Student: The target is aspartate 1-decarboxylase from Thermoproteaceae: MPVLLRAKAHGLVVTGKNLHYEGSLTLGRDIIEAAGFYPLEKVEVYNVTNGARFTTYVIPGRPGEVVLNGAAARLGEVGDVIIVAAYECVANPASHIATIAIFEGNKLKEVRKISLSDMY

The starting nanobody, numbered sequentially along its chain, is: QVQLVESGGALVQPGGSLRLSCAASGFTFKFVVERWYRQAPGKEREWVAGIIPGIDYTSYEDSVEGRFTISRDDARNTVYLQMNSLKPEDTAVYYCTKLRLLNGGESVEEYWGQGTQVTVSS

Tutor: All the structures and binding effects we discuss come from computational prediction, not from laboratory measurement.

Student: In the model, does the binder mutation R35Q tighten or loosen the complex?

Tutor: It loosens the modelled complex. Arg35, in the binder's CDR1 loop, lies against target Gly79 and forms a salt bridge with target Asp80. Glutamine is shorter and neutral, and the mutant has no reliable placement on the target. Losing the charge pair is a likely cause. The starting design remains our template, the best design so far.

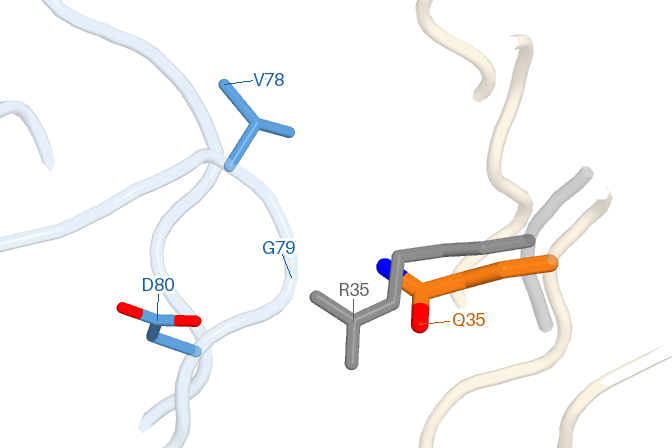
R35Q beside target Val78, Gly79 and Asp80, with the old side chain gray, the new one orange and target residues blue. In every panel, a dashed line is a polar contact in that particular model; the discussion ignores those that don't recur across predictions.

Student: G104D: keep or toss, binding-wise?

Tutor: Keep; predicted binding improves. Gly104, in CDR3, only grazes target His10, Gly11 and Ile102. Asp104 makes a backbone hydrogen bond to His10, rests against Ile102 and forms a salt bridge with target Arg112. The loop appears better seated, though this mutant alone cannot tell us which contact matters. G104D joins the template.

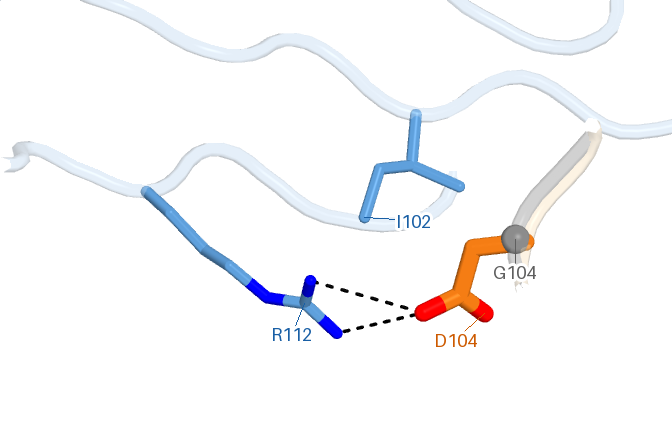
G104D with target Ile102 and Arg112.

Student: Is the V108W mutant a stronger binder?

Tutor: No, it is predicted to be far weaker. Val108 in CDR3 nestles against target Val48 and Val81, a match of small hydrophobic side chains. With tryptophan, no dependable bound arrangement emerges. Tryptophan is hydrophobic too, but its double ring is probably too large for this spot, so valine stays.

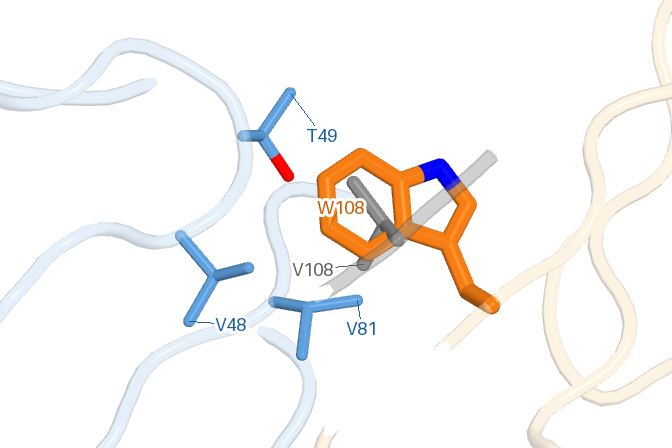
V108W near target Val48, Thr49 and Val81.

Student: Does E106D tighten or loosen the modelled complex?

Tutor: Neither; the prediction is about the same. Glu106 in CDR3 forms a salt bridge with target Lys8, and both touches and hydrogen-bonds to target His10. The shorter aspartate still touches His10 but loses both polar links. They seem to add little, perhaps because water competes for such groups. The template keeps Glu106.

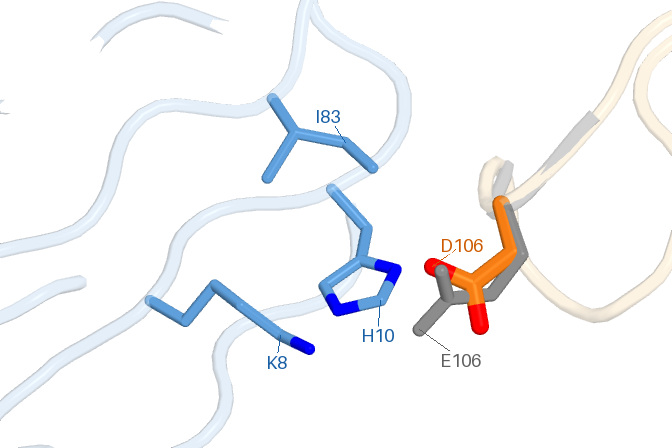
E106D alongside target Lys8, His10 and Ile83.

Student: Should we keep or toss D104I?

Tutor: Either would do, as computed binding hardly moves. Isoleucine gives up the salt bridge to target Arg112, retains the backbone hydrogen bond to target His10, and leans on both His10 and target Ile102. This suggests that the earlier gain over glycine does not depend on a negative charge. Asp104 stays in the template.

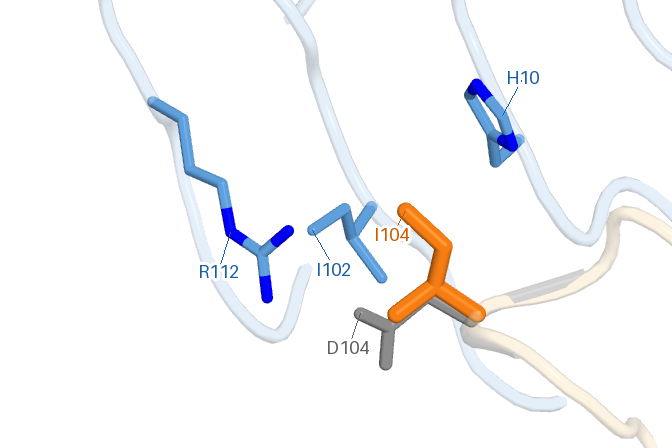
D104I with target His10, Ile102 and Arg112.

Student: Does I55F make a stronger binder?

Tutor: No, the model expects a much weaker one. In the template, Ile55 of CDR2 lies against target Lys107, whose long side chain offers some hydrocarbon surface. The phenylalanine mutant cannot be placed with confidence. A broad, rigid ring may not fit where the aliphatic side chain does, and we retain isoleucine.

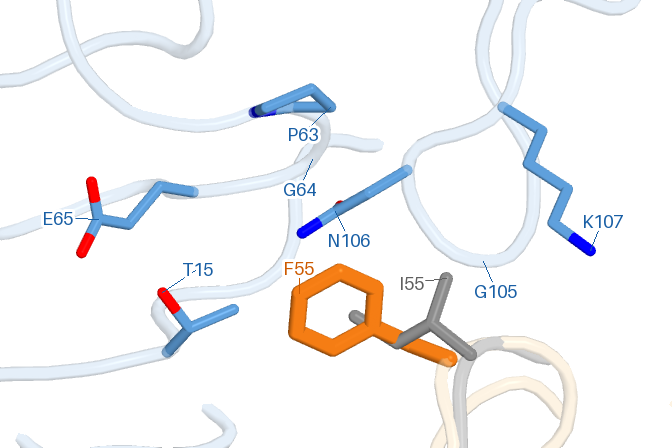
I55F among target residues including Gly64, Asn106 and Lys107.

Student: Is the complex tighter or looser with R35L?

Tutor: Looser, by prediction. In the current template, binder Arg35 hydrogen-bonds to the backbone of target Val78, besides contacting Gly79 and pairing with Asp80. Leucine's side chain can supply neither the hydrogen bond nor the charge, and the binder's position becomes uncertain. Hydrophobic contact alone seems insufficient here, so Arg35 remains.

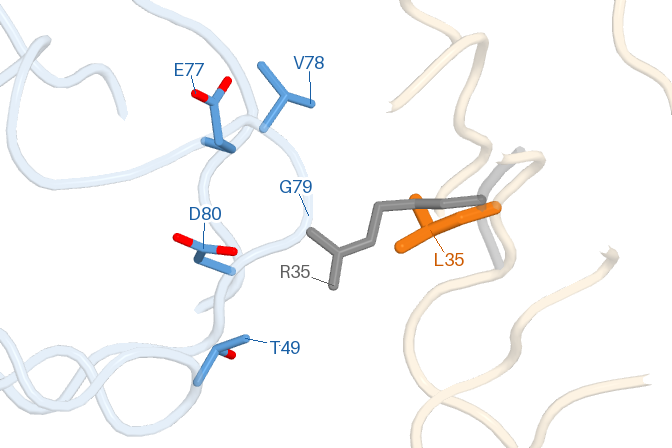
R35L facing target Val78, Gly79 and Asp80.

Student: V33I: keep or toss?

Tutor: Toss; predicted binding worsens sharply. Val33 in CDR1 sits against target Val13 and Gly79. Isoleucine adds just one methylene group, yet the model no longer settles on a bound arrangement. Since glycine has no side chain, Val33 presumably lies close to the target's backbone, with little room to grow.

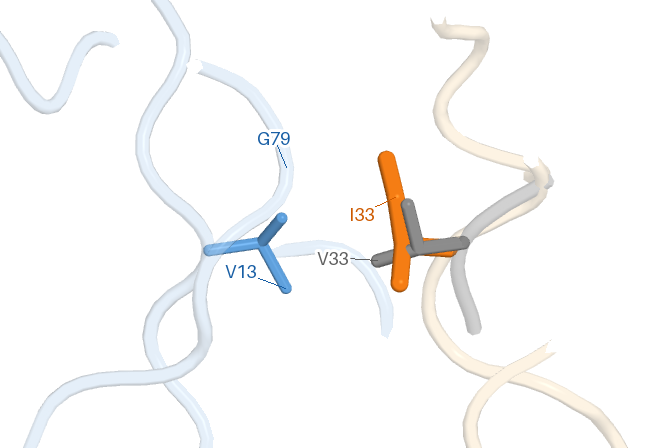
V33I next to target Val13 and Gly79.

Student: Does the S107W mutant bind more strongly?

Tutor: No, it is computed to bind more weakly. Ser107 in CDR3 only brushes target Val48, and the tryptophan mutant yields no trustworthy complex. So slight a contact does not explain the loss, although the large ring might crowd the interface or alter the loop's shape. Serine stays.

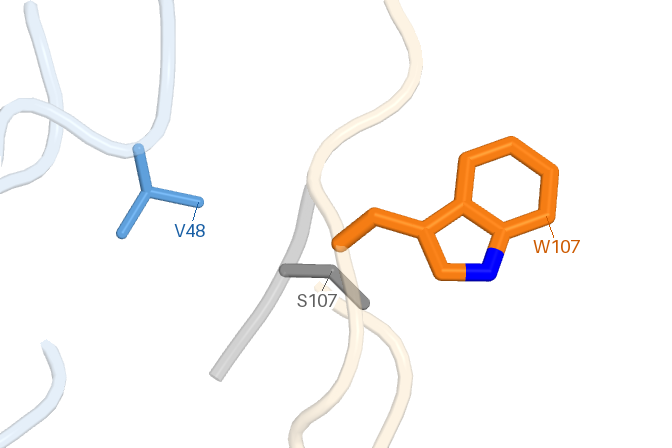
S107W laid onto the template's pose, with target Val48.

Student: Does R35Y tighten or loosen the complex in the model?

Tutor: It loosens the modelled complex greatly. Arginine's links to target Val78, Gly79 and Asp80 give way to a binder with no well-defined position. Tyrosine can donate a hydrogen bond, but like glutamine and leucine it has no positive charge for Asp80. Its stiff ring may add a problem of fit. The template holds on to Arg35.

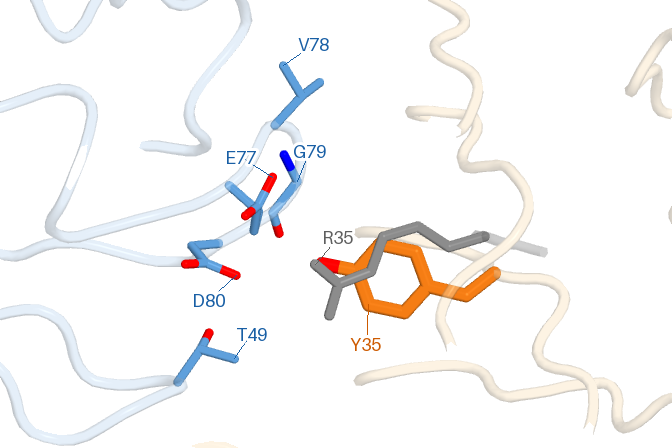
R35Y beside the target stretch from Glu77 to Asp80.

Student: Is Y57S one to keep or toss?

Tutor: Keep; predicted binding improves by a wide margin. Tyr57 in CDR2 rests on target Thr15 and hydrogen-bonds to its backbone, whereas serine scarcely reaches that residue. Those lost contacts do not explain the gain. Possibly the ring hinders the rest of the binder from settling. The template now carries G104D+Y57S.

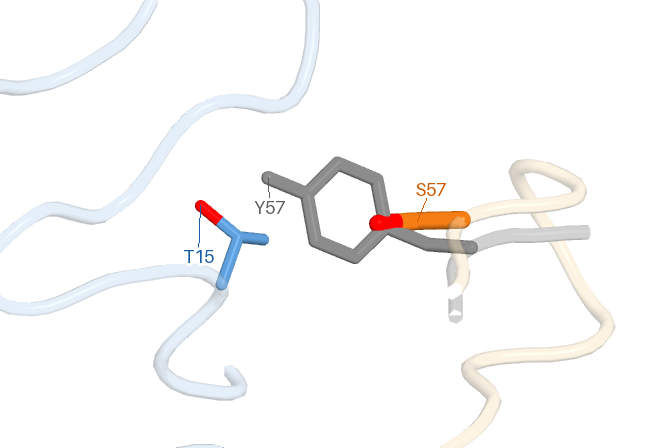
Y57S with target Thr15.

Student: Is the D104Y mutant a stronger binder?

Tutor: No, it is expected to bind about as well. Tyrosine loses the salt bridge to target Arg112 but preserves the backbone hydrogen bond to target His10 and the contact with target Ile102. Aspartate, isoleucine and tyrosine all share those features, which makes them the likelier source of the advantage over glycine. We continue with Asp104.

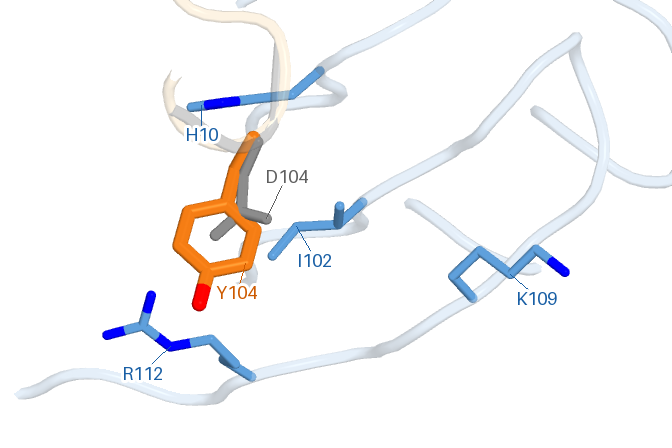
D104Y near target His10, Ile102, Lys109 and Arg112.

Student: What about G54T: a tighter complex or a looser one?

Tutor: A tighter one, in the model. Gly54 in CDR2 makes only glancing contact with target Gly105 and Lys107 in this template. Threonine presses against both, hydrogen-bonds to the backbone of Gly105 and makes a backbone hydrogen bond to Lys107. A short hydroxyl side chain plausibly suits the accessible backbone of this target loop.

Elsewhere, binder Trp47 gains contact with target Glu77 and binder Leu99 with target Val81, while binder Leu101 leaves target Gly11, so some of the benefit may be indirect. G54T enters the template.

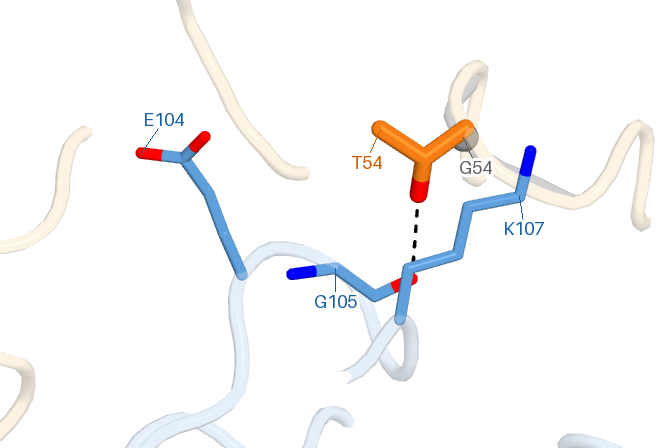
G54T beside target Glu104, Gly105 and Lys107.

Student: T54S: keep or toss, as far as binding goes?

Tutor: Either; predicted binding is essentially unaffected. Serine preserves the hydrogen bonds to target Gly105 and Lys107 and still lies against Gly105, but no longer packs against Lys107. The hydroxyl therefore seems to matter more than threonine's extra methyl group. Thr54 carries forward.

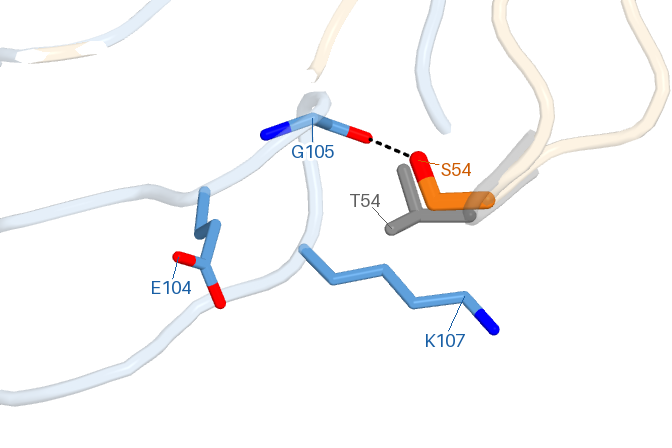
T54S with target Glu104, Gly105 and Lys107.

Student: Does S57R give a stronger binder?

Tutor: No, its computed binding is similar. Like serine, arginine only skims target Thr15, and it also grazes target Glu65. Nearby, binder Ser59 loses its hydrogen bond to the backbone of Thr15. Since a long, flexible side chain is tolerated, the trouble with tyrosine may be its shape or how it engages Thr15, more than size alone. Ser57 stays.

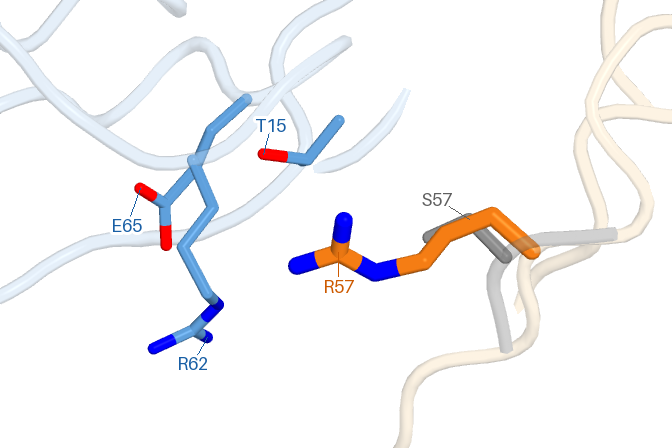
S57R near target Thr15, Arg62 and Glu65.

Student: Does I55L tighten or loosen the complex?

Tutor: Neither; modelled binding is about unchanged. Binder Ile55 now contacts target Asn106 and Lys107, and leucine keeps Asn106 while trading Lys107 for target Gly64. Binder Ile52 also loses contact with target Gly105, and binder Ser59 its hydrogen bond to target Thr15, at no evident cost. An aliphatic side chain of the same size apparently fits where phenylalanine does not. The template retains Ile55.

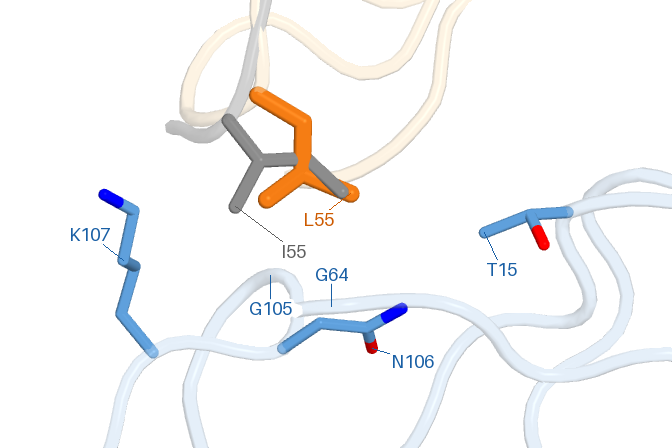
I55L among target Gly64, Asn106 and Lys107.

Student: Which design comes out best overall?

Tutor: The one carrying G54T+Y57S+G104D. It is predicted to bind far better than the starting design, with a confidently modelled interface. Its sequence is: QVQLVESGGALVQPGGSLRLSCAASGFTFKFVVERWYRQAPGKEREWVAGIIPTIDSTSYEDSVEGRFTISRDDARNTVYLQMNSLKPEDTAVYYCTKLRLLNDGESVEEYWGQGTQVTVSS

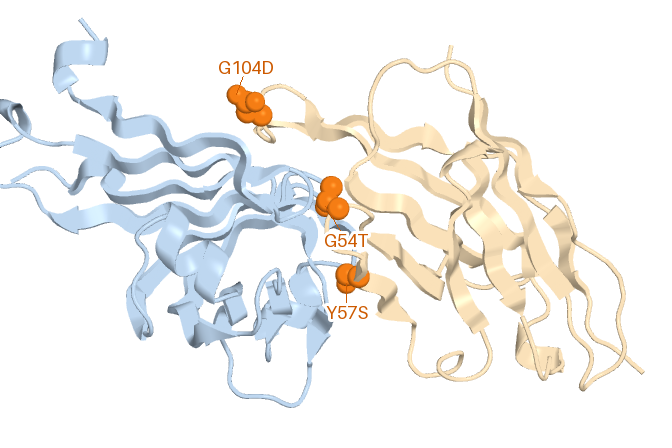
The whole final complex, with the target pale blue, the binder pale orange and the side chains from G54T+Y57S+G104D as orange spheres.

Student: So what does this target want from a binder?

Tutor: The predictions favor arginine at binder position 35, pairing with target Asp80 and reaching the backbone of Val78. They also favor compact hydrophobic side chains: valine at 33 against target Val13 and Gly79, valine at 108 against target Val48 and Val81, and isoleucine or leucine at 55 beside target Asn106.

At binder position 54 they prefer threonine or serine, hydrogen-bonded to the backbone of target Gly105. At 104, aspartate, isoleucine and tyrosine all serve, each touching target Ile102 and making a backbone hydrogen bond to target His10. The salt bridges from binder positions 104 and 106 each look dispensable, and 57 accepts serine or arginine.

In the binder, the predictions argue against glycine at 54 or 104, tyrosine at 57, neutral replacements for Arg35, aromatic bulk at 55, 107 or 108, and even the small step up to isoleucine at 33.